# Swap by swap: a minibinder against an Acetobacteraceae transglycosylase

The starting design, a 92-residue minibinder, sat against its target, an Acetobacteraceae transglycosylase (possibly one domain of it), using two strands and a helix.

Target: MFFLGAALLAAPVAFSKPAEAGPRNACLEAVRAAEVKYDLPEGLLVSVALAESGLHAHALSIGGRAYYPDSRSEARALLVRAPARASVMAGCVQVNARVHARNGSDWPLDPERSADWAARYLRMHYETTGNWTDALRRWNGGGAASMKLVCRVDAKLQVVNPASDVLGSPDCGRTQVARARRDGRALLELAEAN

Starting binder: GGTMRVQVPFDLPSGEIFSLGGSIDLDDKSKEEMEKEVEENLDEFKEDIDVFEKWLKKKKIDLEVDEEIVVEKQREDFKDQLEEYLKEKEKE

Predicted starting complex, target first:
């Protein structure tokens, strides 16, 4: 009388779907993935998103006023109610929604779509200009104001990838750089935890 | 800070939207200074259009760009946003 004890615990190892990422972690993961996908300098798009939105997937600038809704549905509601003539910058990389999100589309609030868009956009400007500083300036449209963005992004880059010199070590105010670095570190840590 | 940003979109045949932007700094400026900065930005913007057209040719992307129309659209967007900014500033 043979007793065949086959204790096959064929319980599948069910990895539950990761908990829904917070808006900052979702932004961080999306821009990191886009950097790899489009062969961008490591940390550049992360630094752009830090400078533009603080790595917040639901960030809005409506008429120049900043909003950081906890949910995409709240962000969409603000987007829908935005005055018709007000500027609207939306999402992780602050896409100009008036230009790129026609017919009330909220795609800029999708961190994966907006990061992918931003990576292609920067890559195209790099192909036209031959350097990342000018590519970034053209992202912002040139002039004196574009150097403010370059300085903010470079300060973030000193936190995100300290070894990088991709922006050519721009001459920026030391106090402003130090503040931007400290703020960038805090937001990066927050995005990694959420 | 007070930065005014405008963009002109280009619908590429691939289905992607490219844009060329403009920006001016609003901090501590008179109306005349802001208007001057708009014109300076538009001069740089013309160069950006030229570079973009060369890139389109290099990539063999079939897209016609009318610089005069694009520059005037950008100028109008700046004017509209500047008027709105100045109206809101007068309420303060």

All structures and outcomes here were computed, and none was measured in an assay.

The binder's Ile17, Phe18 and Trp55 packed against the target around His100, Met124 and Thr128. Its Ser23 and Asn41 hydrogen-bonded to the target's glycine-rich loop, Asn140 to Gly143, while acidic side chains paired with nearby target arginines and a lysine. Each mutant was compared with the parent, meaning the best design up to that point.

## Q7P/D11N

The binder's Gln7 hydrogen-bonded to target Asn96, and Asp11 formed a salt bridge with target Arg102. The mutant was predicted to bind more tightly and became the parent. Asn11 had no steady contact, but Pro7 and Ile17 now packed against target Val99. Nonpolar packing may have outweighed the lost polar contacts, though neither swap was tested alone.

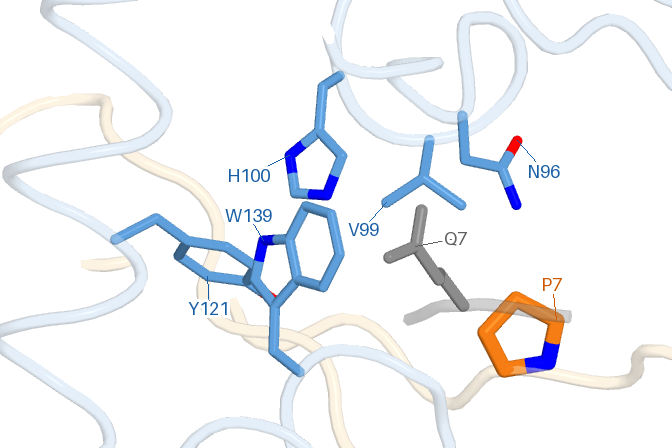
Q7P, with the old side chain gray, the new one orange, and target residues including Asn96 and Val99 blue. Throughout, dashed lines are the polar contacts of just the one model drawn; the description keeps to bonds found in a majority of the models.

## N41K

The binder's Asn41 hydrogen-bonded to the backbone of target Gly141. Lysine brought a large predicted loss, with no reliable binding pose. A long, positive side chain probably suited this loop poorly, given the target arginines nearby.

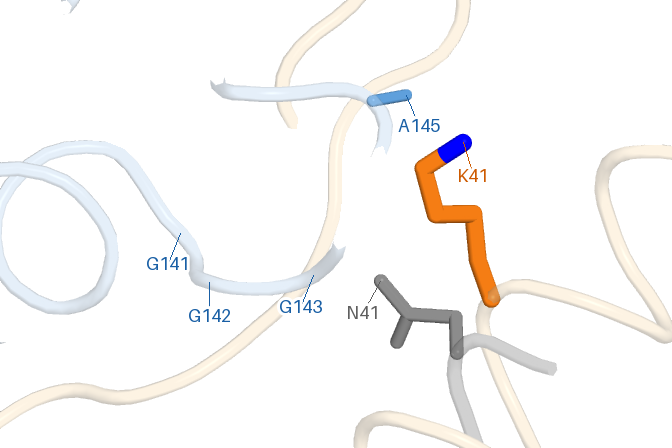
N41K beside target Gly141, Gly142 and Gly143.

## I17L

Ile17, on the binder's second strand, rested against target Val99 and His100. The mutant ranked worse. Leucine kept His100 but lost Val99, suggesting that shape mattered as well as hydrophobicity: isoleucine branches closer to the backbone, which also suits strands.

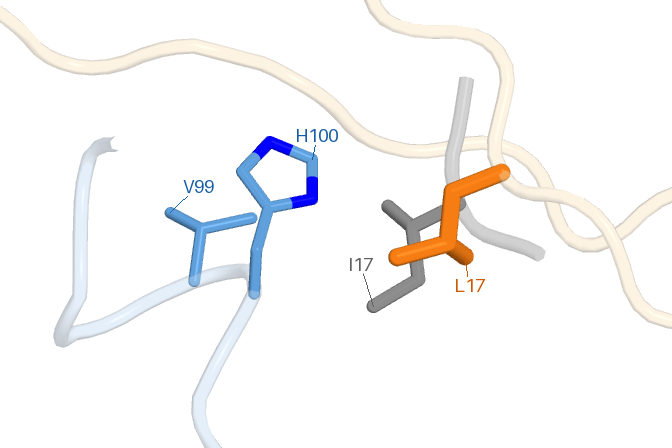
I17L with target Val99 and His100.

## D25E/N41S

The binder's Asp25 touched target Ala145 and paired with Lys148, while Asn41 bonded to target Gly141. This pair was predicted to be strongly deleterious. Glu25 kept the salt bridge, but Ser41 made no steady contact, and binder Ser23 lost its hold on Gly141. A looser grip on the loop may explain the result.

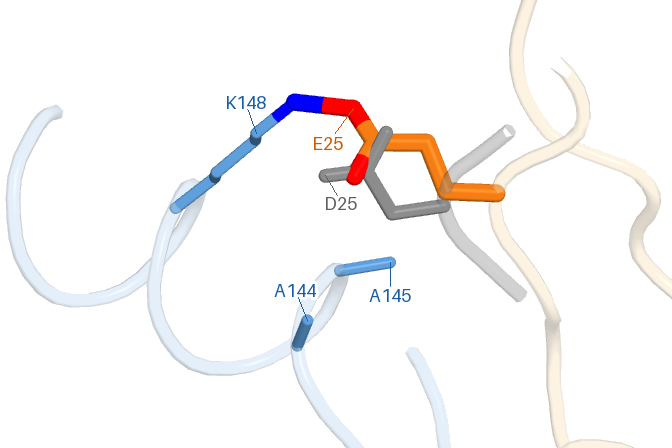
D25E near target Ala145 and Lys148.

## I17P/F18Y

Next to Ile17 and its contacts with target Val99 and His100, the binder's Phe18 packed against target Tyr121, Met124 and His125. The mutant ranked far worse and could not be docked confidently. Proline can disrupt a strand, and tyrosine adds a hydroxyl that is costly to bury, so either could have been responsible.

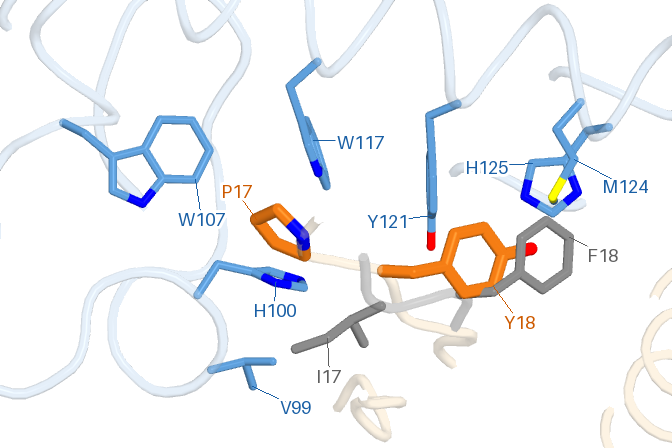
I17P/F18Y with target Val99, His100, Tyr121, Met124 and His125.

## I17M/G21S

The binder's Ile17 lay on target Val99 and His100, and Gly21 only grazed target Gly141. Predicted binding was much weaker. The pose shifted, Met17 kept only His100, and binder Gly22 lost its backbone bond to Gly141. A flexible methionine or an added side chain near the loop could have displaced the strand.

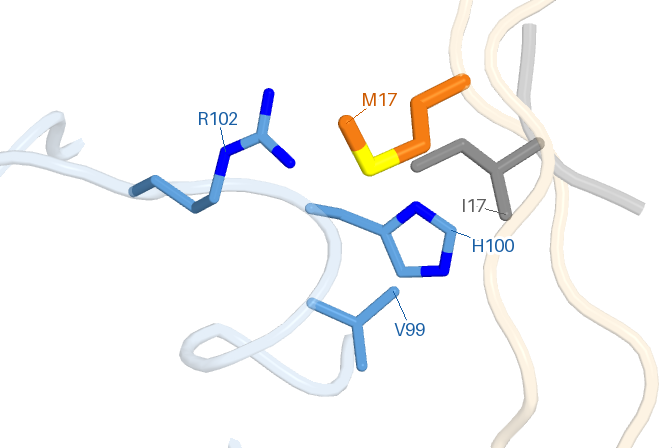
I17M near target Val99, His100 and Arg102.

## R5L/E16K/W55L

The binder's Arg5 brushed target Asn140, and Glu16 paired with target Arg120. Trp55 covered target Met124, Glu127 and Thr128, also hydrogen-bonding to Glu127. The result was a large predicted loss, without a credible pose. Likely causes included a positive charge facing Arg120 and the missing tryptophan ring.

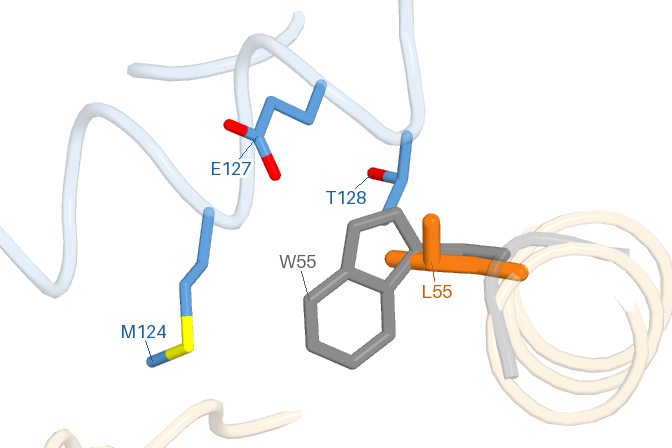
W55L, overlaid on the parent's pose, with target Met124, Glu127 and Thr128.

## P7L/W55K

The binder's Pro7 packed against target Val99, and Trp55 against target Met124, Glu127 and Thr128. This mutant ranked far worse, and its placement was uncertain. Lysine could in principle pair with Glu127, but it probably could not replace a broad aromatic surface. Leu7 may also have contributed.

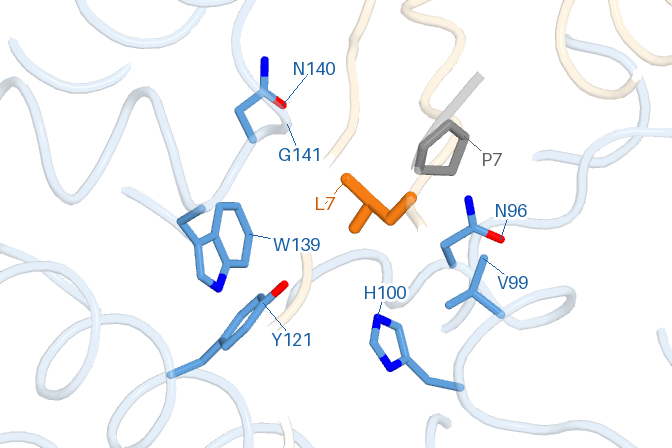
P7L near target Asn96, Val99 and Tyr121.

## I17Y/F18Y/D27L

The binder's Ile17 and Phe18 covered the target patch from Val99 to His125, while Asp27 paired with target Lys148. Together the swaps were predicted to be strongly deleterious, and no dependable pose emerged. The tyrosines may have crowded the patch, and leucine could not form the salt bridge.

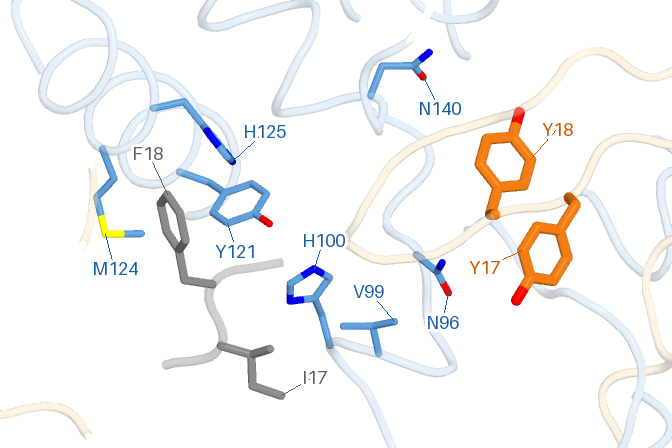
I17Y/F18Y, overlaid on the parent's pose, with target Val99, His100, Met124 and His125.

## L12R/S23A

The binder's Leu12 lightly touched target Met124, and Ser23 hydrogen-bonded to the backbone of target Asn140 and Gly141. The mutant was predicted to bind far more weakly, with no trustworthy pose. Losing the serine hydroxyl or placing a charge beside Met124 could each have hurt.

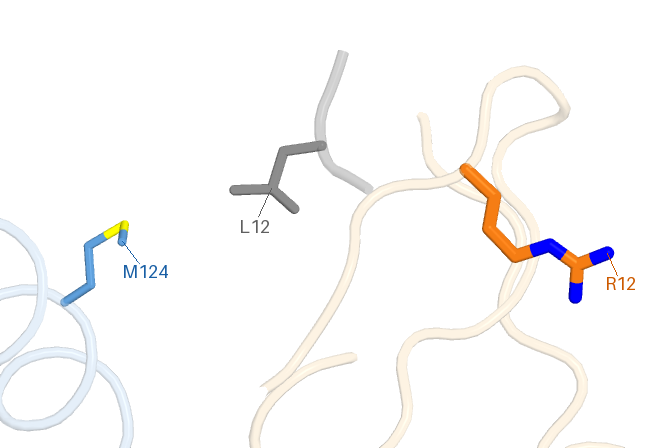
L12R, overlaid on the parent's pose, beside target Met124.

## V51L

Val51, on the binder's first helix, packed against target Thr128. Leucine was predicted to be beneficial and was carried forward. It hardly touched Thr128, but binder Glu44 gained packing and a salt bridge with target Arg138. The benefit may have been indirect, perhaps because leucine suits a helix better than valine does.

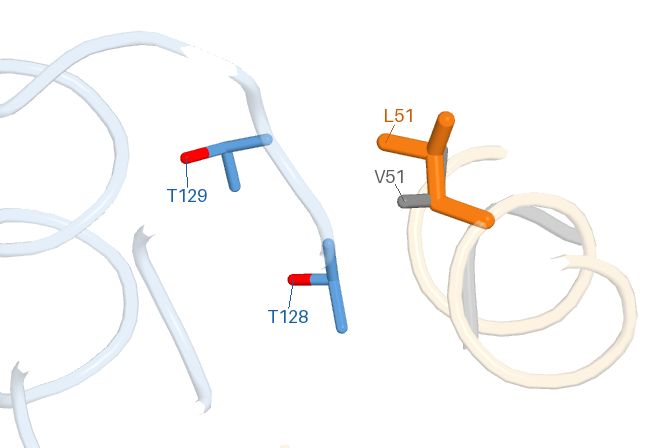
V51L near target Thr128 and Thr129.

## R5Y/P7Q/K54E

The binder's Arg5 now hydrogen-bonded to target Asn140, Pro7 sat on target Val99, and Lys54 had no steady partner. The combination ranked far worse. Tyr5 packed against Asn140, Gln7 regained its bond to target Asn96, and Glu54 made no lasting contact. Positions 7 and 17 both lost Val99, a plausible cause.

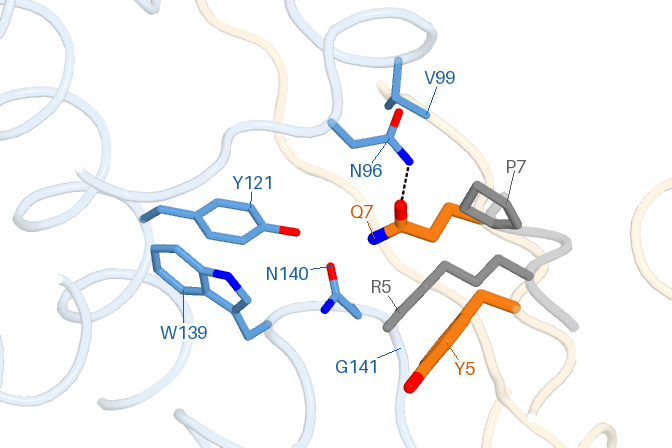
R5Y/P7Q with target Asn96, Val99 and Asn140.

## R5Y/E53K/Q74L

The binder's Arg5 bonded to target Asn140, while neither Glu53 nor Gln74 contacted the target steadily. These swaps gave a predicted gain and defined the new parent. Tyr5 packed against Asn140, and Lys53 and Leu74 still had no steady partners. Backbone bonds rearranged, joining binder Gly21 to target Gly141 and Ser23 to Gly142, which may have seated the strand better. No swap was isolated, but the previous mutant's loss evidently did not come from Tyr5 alone.

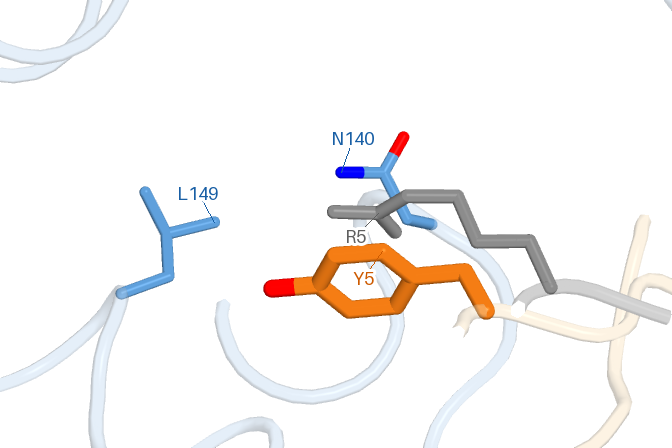
R5Y near target Asn140 and Leu149.

## D48M

The binder's Asp48 formed a salt bridge with target Arg138. With methionine, predicted binding was weaker. Met48 packed against the arginine, but nonpolar contact apparently did not replace the charge pair, and binder Gly21 and Ser23 lost hydrogen bonds to the target.

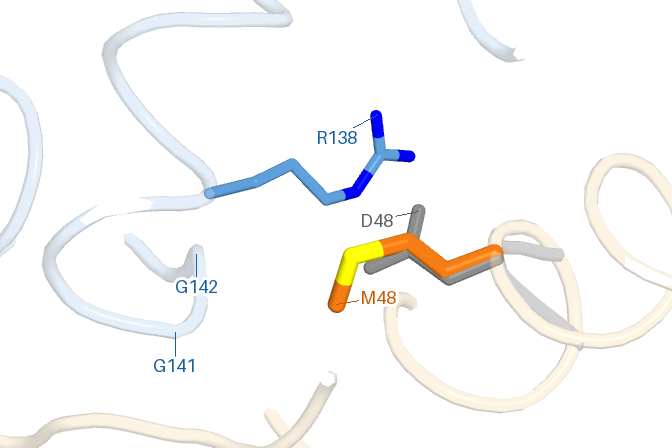
D48M with target Arg138, Gly141 and Gly142.

## L12I/L20F/E44M

The binder's Leu12 skimmed target Met124, and Leu20 skimmed target His125, Arg138 and Gly141. Glu44 paired with target Arg137 and Arg138, touched Gly143 and bonded to the Ala144 backbone. A large predicted loss followed. Ile12 and Phe20 made little contact, and Met44 kept only Gly143, making the missing carboxylate the likeliest cause.

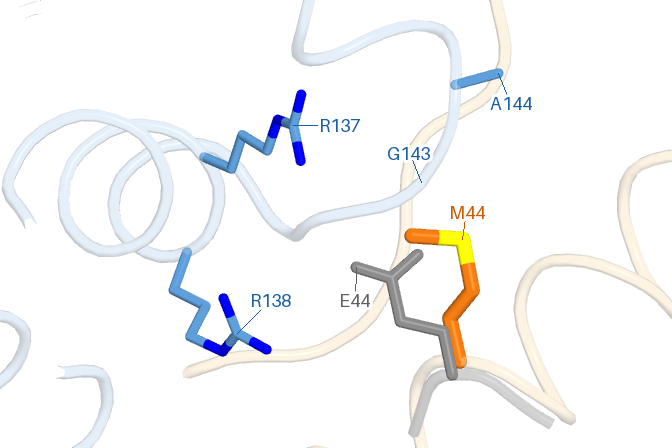
E44M with target Arg137, Arg138, Gly143 and Ala144.

## S19E

The binder's Ser19 used its backbone to hydrogen-bond with target Tyr121 and His125. Glutamate ranked far worse. It kept those bonds and added contacts with target His100 and Tyr121, but binder Gly21 and Ser23 lost backbone bonds to the loop. The larger, charged side chain may have nudged the strand out of position.

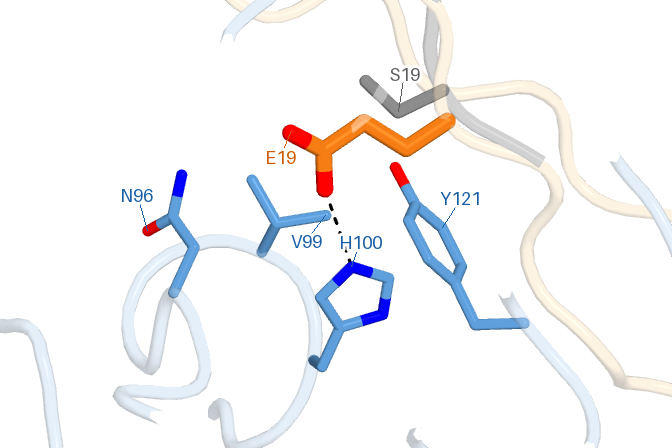
S19E near target His100 and Tyr121.

## I17M/D48I/E84S

The binder's Ile17 packed against target Val99 and His100, Asp48 paired with target Arg138, and Glu84 grazed target Arg85. The mutant was predicted to bind much more weakly. Met17 traded His100 for Arg102, Ile48 merely packed against Arg138, and Ser84 had no steady contact. Losing the Arg138 charge pair probably contributed, as with D48M.

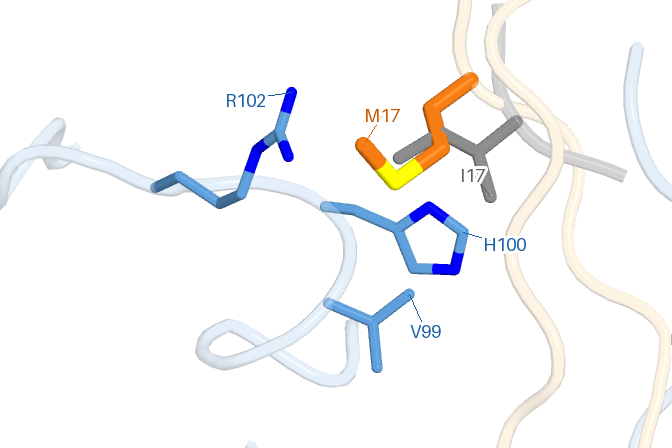
I17M with target Val99, His100 and Arg102.

## What this target wants from a binder

The best design carried R5Y/Q7P/D11N/V51L/E53K/Q74L. It ranked far better than the start, and its interface was predicted with confidence.

Final binder: GGTMYVPVPFNLPSGEIFSLGGSIDLDDKSKEEMEKEVEENLDEFKEDIDLFKKWLKKKKIDLEVDEEIVVEKLREDFKDQLEEYLKEKEKE

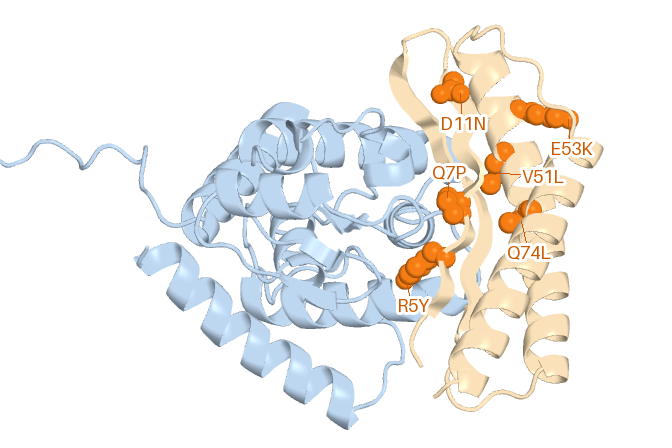
The final complex, with the target pale blue, the binder pale orange and the changed side chains as orange spheres.

The predictions favored well-fitted nonpolar side chains on the target's helical surface: binder Pro7 and Ile17 at Val99 and His100, and Phe18 and Trp55 around Met124 and Thr128. Leucine was preferred over valine at binder position 51, despite little direct contact.

They also favored a strand lying close to the target's glycine-rich loop, with small residues at binder positions 19, 21 and 23 and Tyr5 against target Asn140. The target's basic residues were matched by acids: binder Glu16 for Arg120, Asp25 and Asp27 for Lys148, Glu44 for Arg137 and Arg138, and Asp48 for Arg138. Binder Lys59 paired with target Glu127.

On single-swap evidence, the things to avoid were leucine at binder position 17, glutamate at 19, lysine at 41 and methionine at 48. Replacing Phe18, Glu44 or Trp55 also looked costly, although those swaps were only tested alongside others.